Designing a minibinder against an Actinocorallia N-acetyltransferase

The target is a RimJ/RimL family N-acetyltransferase from Actinocorallia.

Target sequence: MRGVDPIEHTEITAGLWHLRPPREAEAGDLLALAEDPDTVRWSPPLPSTEEGAAAWVRTQAEWDGRVTFSILESSTERWAGHVTVTGLEGPEPVVLCRVAPWARGRGAATTAVRCLSGWVTAILGTPRLTLVHAPADLAACHVATKTGYPLTSTTPTTHLHARTP

Starting binder sequence: MKIIEGIIKFSDGKKIKMKFPADASYEEKLEKIKEEVAEQVKDEEEKKELEAKFFEEFIVTITRKGGKLEIIVSEKER

Predicted complex (target, then binder):
């Protein structure tokens, strides 16, 4: 076994939404999301080539200081986006969630962030999780508020929300 | 057929041991978990209601660890 993998793969089923490790077949879905104007506007860049997307998916399935779940609609297994926490070795891990256009407004982000947050806290004992967004990204602000990430600081370009156990 | 052991943990500290075929799909595991949880309910009407609404009311987390399954069943928050 290659080194110590501190974080075992996990699947979470929460009603309409299912979370599991990313799979290579999702590279096409990732490329489509990378071209979505709202995704580009509000979130960090995603790979824009087939090779880059495939590599990204493989890397995101390797859980160590970063954990990524693919979000699926439970009934159809249709890829709805992903939720990631990075920086688990550090003092302020960051949560990021991207939802595909077809799945927006259906509770996917709120469910995914809530499930990830609860799981990380329960399994890893991480003391503080953060979520950052541009001030104008009202959808991200709503998700943070609903999932227990109150606003803790602001700058002209950034709102930071933090959840403590 | 090989068997994999699992333990279901609830938020109130209750634990239920169960077994799965080692090659069971994720959906098969979910169904068996639902059935095992439902068997803890003595009243037949309550049991049927729980089975009908199980995935609407509960969050199920499955982690494969050390050749066993760790399963957490928790109620959705309100």
């Amino acid at each position: 076994m290659r080194g110590v993998d501190p974080i075992e793969h996990t699947e979470i089923t929460a009603g309409l939404w299912h979370l599991r490790p990313p799979r290579e077949a999702e590279a096409g879905d990732l490329l489509a999301l990378a071209e979505d104007p709202d995704t580009v506007r509000w979130s960090p860049p995603l790979p824009s080539t087939e090779e880059g997307a495939a590599a990204w998916v493989r890397t995101q399935a390797e859980w160590d200081g970063r954990v990524t779940f693919s979000i699926l609609e439970s009934s159809t297994e249709r890829w709805a986006g992903h939720v990631t926490v990075t920086g688990l070795e550090g003092p302020e891990p960051v949560v990021l969630c991207r939802v595909a256009p077809w799945a927006r407004g259906r509770g996917a982000a709120t469910t995914a962030v809530r499930c990830l947050s609860g799981w990380v806290t329960a399994i890893l004992g991480t003391p503080r999780l953060t979520l950052v967004h541009a001030p104008a990204d009202l959808a991200a602000c709503h998700v943070a508020t609903k999932t227990g990430y109150p606003l803790t600081s602001t700058t002209p370009t950034t709102h930071l929300h933090a959840r403590t156990p | 057929m090989k068997i994999i052991e699992g333990i279901i943990k609830f938020s109130d500290g209750k634990k239920i041991k169960m077994k799965f075929p080692a090659d069971a799909s994720y959906e098969e595991k979910l169904e068996k978990i639902k059935e095992e949880v439902a068997e803890q309910v003595k009243d037949e009407e309550e049991k049927k209601e729980l089975e009908a609404k199980f995935f609407e009311e509960f969050i199920v987390t499955i982690t494969r660890k050390g050749g066993k399954l760790e399963i957490i069943v928790s109620e959705k928050e309100r």

All structures and outcomes here are computed predictions, and none has been tested by experiment.

Q: Binder Y26 rests against target E11 and H18 and hydrogen bonds to T13, while binder I59 contacts target A14. Does Y26F with I59L weaken binding?

A: Yes, predicted binding falls sharply, so the starting binder remains the parent sequence. The mutant cannot be placed reliably on the target, and neither swap can be blamed individually.

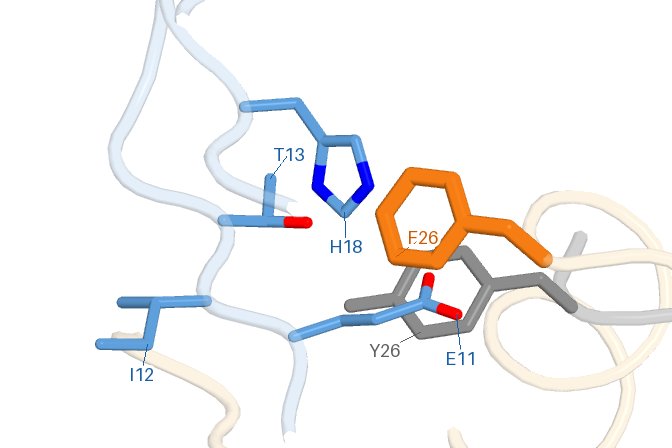
Y26F beside target E11, I12, T13 and H18, with the old side chain gray, the new one orange and target residues blue. In every panel, a dashed line is a polar contact in that particular model; some don't hold up in repeat predictions, and the text doesn't count them.

Q: Binder F55, in the second helix, shares a backbone hydrogen bond with target G15, and binder I59, in the third strand, meets target A14. Is binding enhanced by F55H with I59H?

A: No, it is predicted to be greatly diminished. No dependable binding arrangement emerges. Polar histidine may be a poor substitute at one or both of these hydrophobic positions.

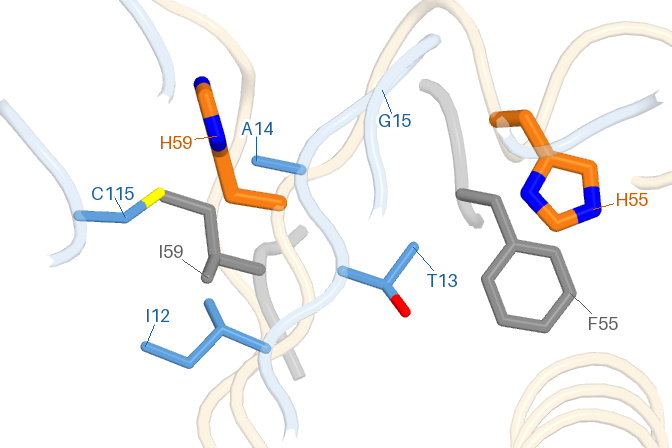
F55H and I59H with target I12, T13, A14, G15 and C115.

Q: Binder R64, in the third strand, grazes target E8 and H9, and binder loop residue K76 grazes target G15. Predict the consequence of R64K with K76L for target engagement.

A: Stronger engagement is predicted, and this mutant becomes the parent sequence. K64 keeps the same faint contacts, L76 settles against target A14, and binder E77 gains a salt bridge to target R114. The added hydrophobic contact and charge pairing probably help, though neither swap is tested alone.

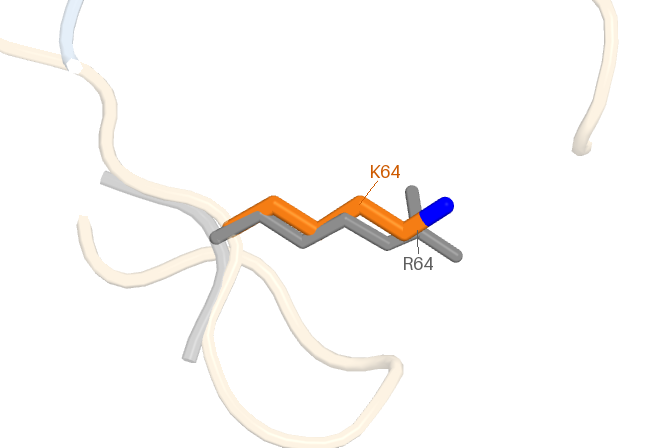
R64K, with no target residue near enough to draw.

Q: Binder Y26, in the first helix, contacts target E11 and H18 and hydrogen bonds to T13. Does Y26F alone weaken binding?

A: Yes, predicted binding is far weaker. F26 still lies against E11 and H18 but has no hydroxyl to offer T13, suggesting that this parent sequence depends on that hydrogen bond.

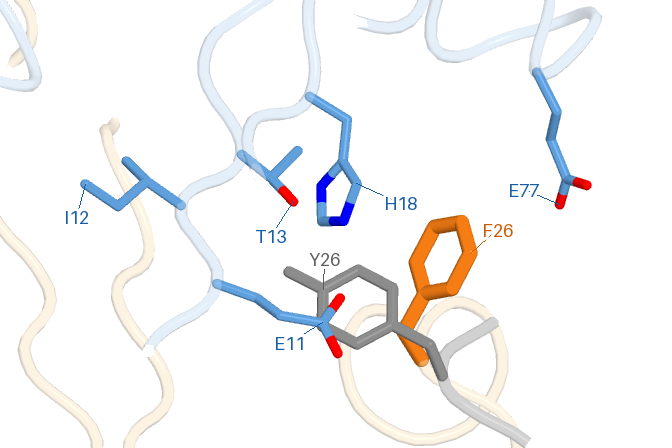
Y26F with target E11, I12, T13, H18 and E77.

Q: Binder L30, in the first helix, leans on target T13, and binder I59 on target A14. Is binding enhanced by L30S with I59V?

A: No, modelled binding is diminished. V59 contacts target A14 and C115, and binder Y26 gains packing against T13, but S30 hardly reaches T13. Losing leucine's nonpolar cover may be the cost, although the valine could also contribute.

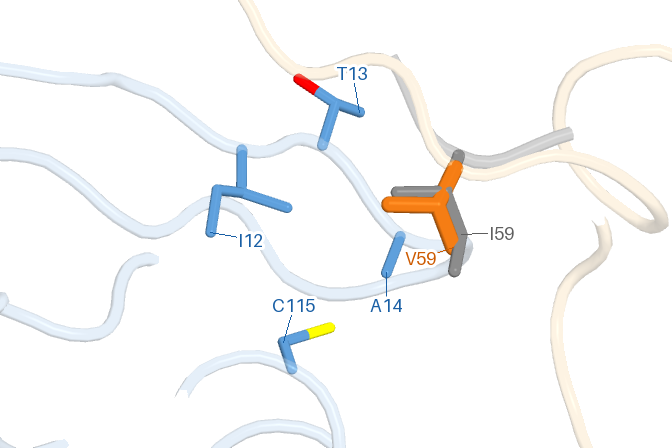
I59V with target I12, T13, A14 and C115.

Q: Binder K65, in the third strand, only brushes target E8. Predict the consequence of K65I for engagement.

A: Stronger engagement is expected, and the swap joins the parent sequence. I65 lies against target D5 and I7, probably giving this loop a nonpolar surface to rest on. Binder T61 and T63 also gain contacts with target W119 and I7, respectively, and binder Y26 adds a hydrogen bond to the target T13 backbone.

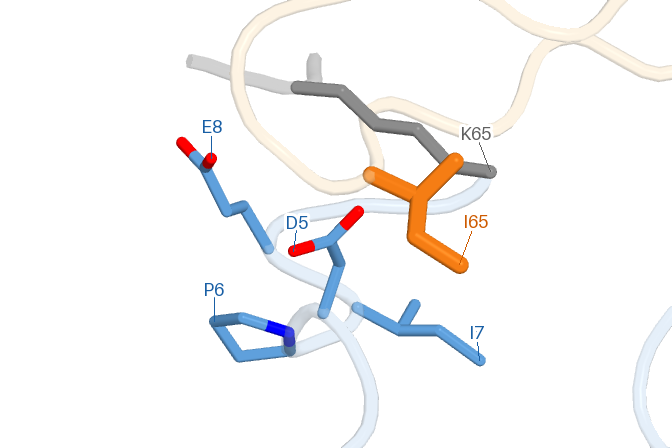
K65I with target D5, P6, I7 and E8.

Q: Binder F55 now grazes target G15, while binder T63 contacts target I7 and hydrogen bonds to T10 and W119. Does F55H with T63F weaken binding?

A: Yes, the predicted loss is large, with no trustworthy placement of the binder. Phenylalanine cannot make threonine's hydrogen bonds and may crowd the site, but F55H could share the blame.

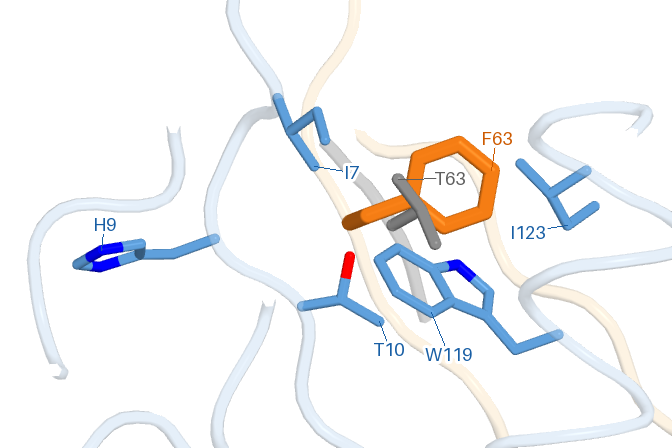
T63F with target I7, H9, T10, W119 and I123.

Q: Binder I62, in the third strand, forms a backbone hydrogen bond with target E11. Is binding enhanced by the I62V mutant?

A: No, predicted binding is essentially unaltered, and the parent sequence stands. V62 keeps the bond, presumably because it involves only main-chain atoms. Another, between binder G66 and target P6, disappears at no evident cost.

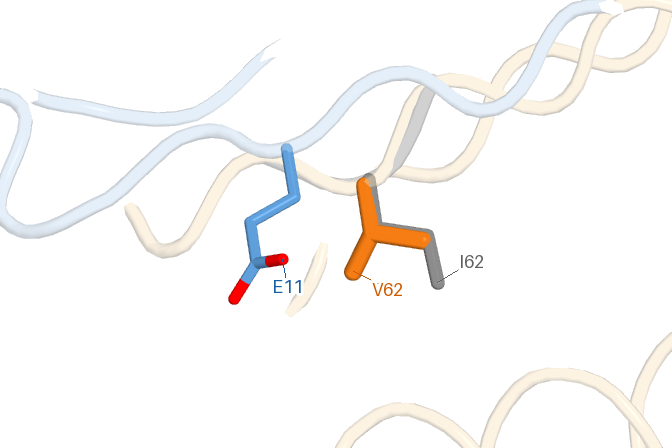
I62V with target E11.

Q: Binder F55 makes only glancing contact with target G15. Predict the consequence of F55Y for engagement.

A: No real change is expected, and the swap is not kept. Y55 forms a backbone hydrogen bond with G15, but its added hydroxyl appears to find no target partner.

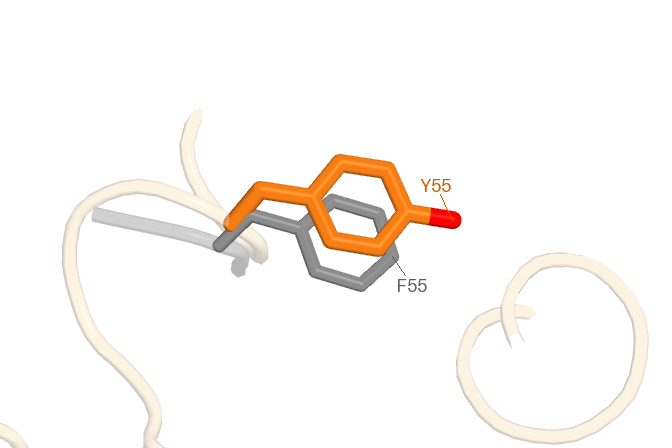
F55Y, with no target residue within drawing range.

Q: Binder T61 sits against target I12 and W119, and binder E70, in the fourth strand, skims target I123. Does T61A with E70I weaken binding?

A: No, it strengthens predicted binding, and both swaps enter the parent sequence. A61 retains only the I12 contact, while I70 presses against I123 and binder I72 gains target A122. Hydrophobic cover on this target helix plausibly outweighs losing a backbone bond between binder G66 and target P6, though the two swaps' effects cannot be separated.

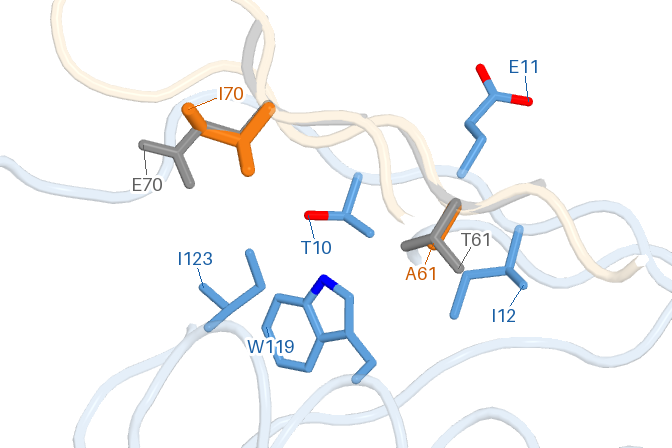
T61A and E70I with target T10, E11, I12, W119 and I123.

Q: Binder I65 rests on target D5 and I7. Is binding enhanced by the I65G mutant?

A: No, computed binding is greatly diminished, and no reliable complex emerges. Glycine removes the side chain and loosens the backbone, probably undoing the grip on this target loop.

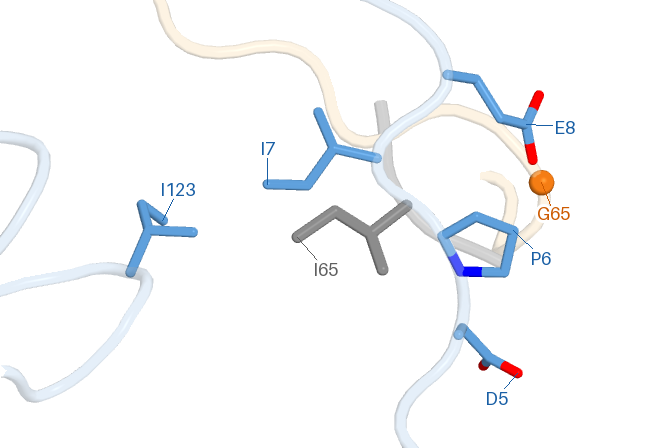
I65G laid onto the parent sequence's pose, with target D5, P6, I7, E8 and I123.

Q: Binder K29, in the first helix, has no lasting target contact. Predict the consequence of K29Q for engagement.

A: Engagement is predicted to stay about the same, so K29 remains. Q29 also stays clear of the target, which likely explains why removing the charge matters little.

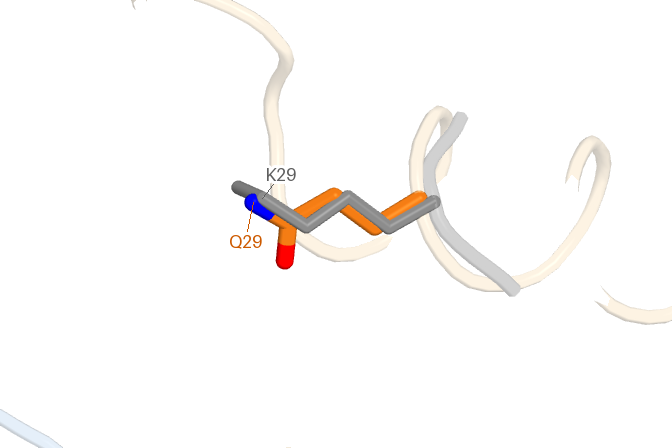
K29Q, with no target residue close enough to show.

Q: Binder I7, in the first strand, has no regular target partner, and binder E27 lies near the similarly negative target E77. Does I7T with E27R weaken binding?

A: No, predicted binding looks unaffected, and neither swap is kept. Binder T7 stays off the interface, and R27 only grazes target E77. Reversing the charge looks attractive, but the pair may be too loosely associated to matter.

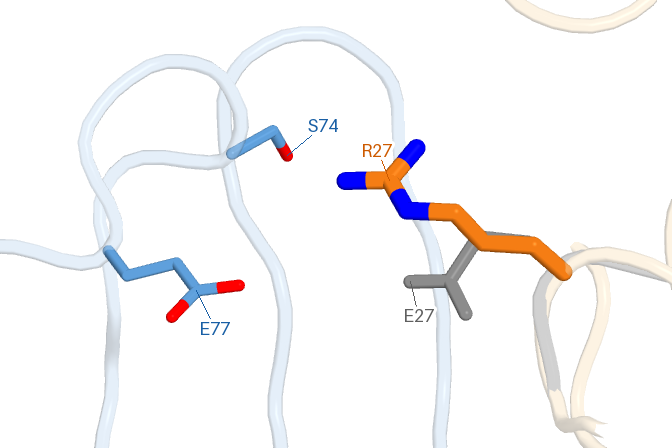
E27R with target S74 and E77.

Q: Binder A38, in the first helix, lacks a stable target contact, and binder F58, in the third strand, brushes target T13 and A14. Is binding enhanced by A38W with F58M?

A: No, it is predicted to be diminished. W38 finds no partner, and M58 lightly touches target T13, A14 and G15. These contacts do not explain the loss.

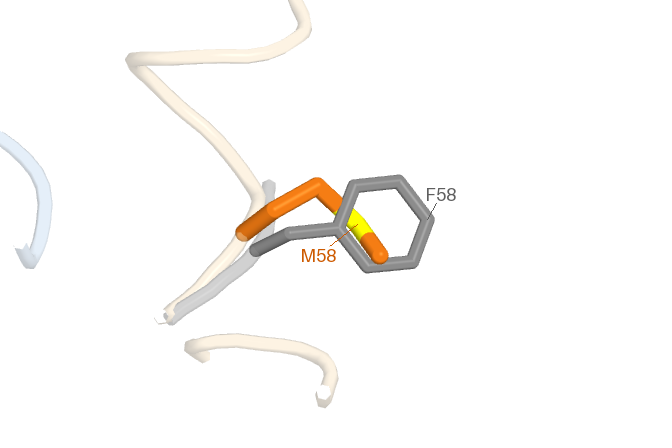
F58M, with no target residue near enough to appear.

Q: Binder Y26 contacts target E11 and H18 and hydrogen bonds to T13, while binder I72 rests on target A122 and I123. Predict the consequence of Y26F with I72L for engagement.

A: Essentially no change is predicted, and the parent sequence stands. F26 keeps E11 and H18 and trades hydrogen bonding for packing against T13, which binder V60 now also contacts. L72 adds target W119. The extra packing, or the swaps adopted since Y26F was tried alone, may compensate for the missing hydroxyl.

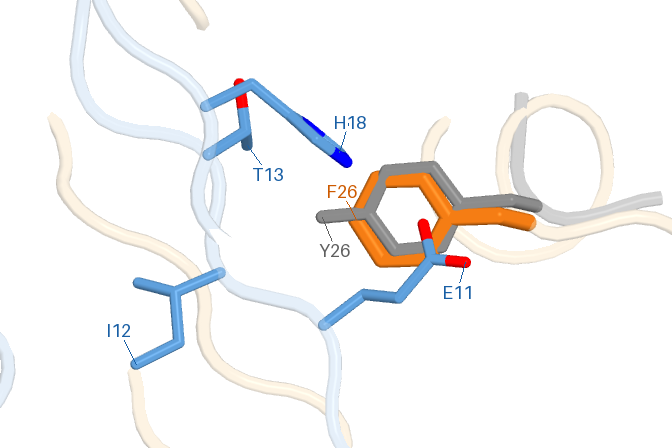
Y26F with target E11, I12, T13 and H18.

Q: Binder E75, in the fourth strand, and the terminal R78 make no persistent target contacts. Does E75P with R78N weaken binding?

A: No, modelled binding looks unaffected, and the swaps are dropped. P75 has no target partner and N78 just reaches target R114, so both seem peripheral.

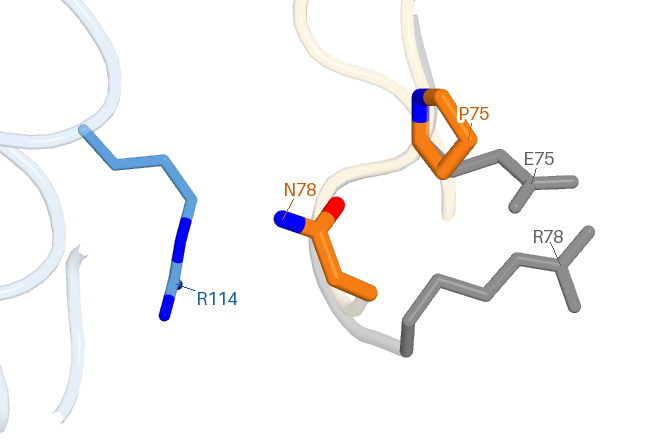
E75P and R78N with target R114.

Q: Binder E36 and E56, in the first and second helices, have no consistent target contacts. Is binding enhanced by E36A with E56N?

A: No, predicted binding is essentially unaltered, and the parent sequence is retained. Neither new residue engages the target, the likely reason little changes.

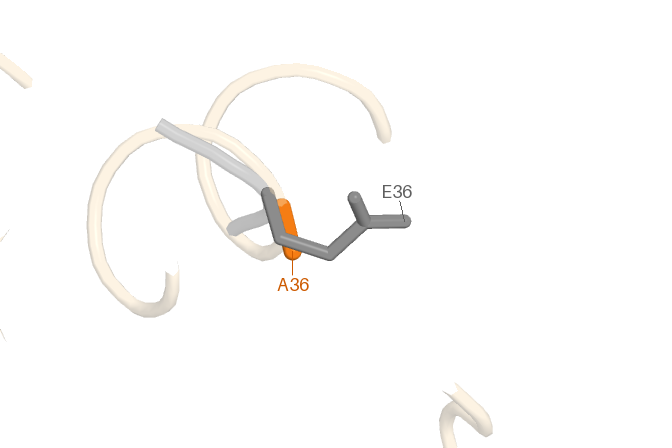
E36A, with no target residue close enough to include.

The best design carries T61A, R64K, K65I, E70I and K76L, and is predicted to bind far better than the starting binder.

Final binder sequence: MKIIEGIIKFSDGKKIKMKFPADASYEEKLEKIKEEVAEQVKDEEEKKELEAKFFEEFIVAITKIGGKLIIIVSELER

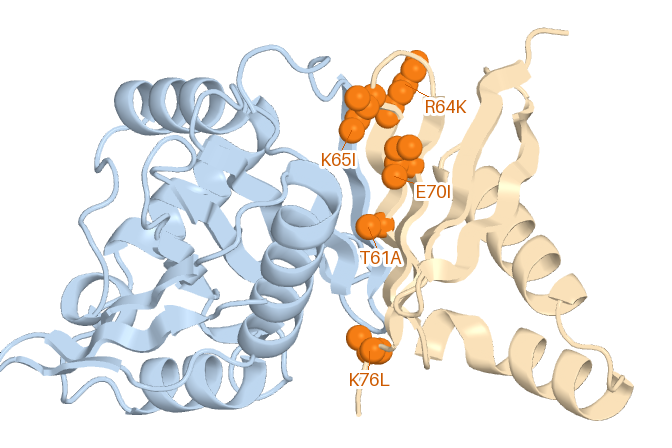
The final complex, with the target pale blue, the binder pale orange and side chains that differ from the start as orange spheres.

The predictions favor a binder strand that pairs with the target backbone, with binder V60, I62 and K64 bonding to target T13, E11, and E8 and H9, respectively. Along it, the small polar T63 hydrogen bonds to target T10 and W119, the positive K64 forms a salt bridge with target E8, and alanine suffices at 61.

Around that strand, they favor aliphatic side chains: binder I65 on target D5 and I7, binder I70 and I72 on the target helix bearing A122 and I123, binder I59 and L76 on target A14, and binder L30 on target T13. Of these, only I65 is supported by single swaps. Tyrosine is the safer choice at binder position 26, although the need for its hydroxyl appears to depend on the other residues.

The predictions argue against glycine at binder position 65 and, from paired swaps only, against histidine at 55 or 59, phenylalanine at 63, serine at 30, and A38W with F58M. Changing charges that stay away from the interface brings no predicted gain.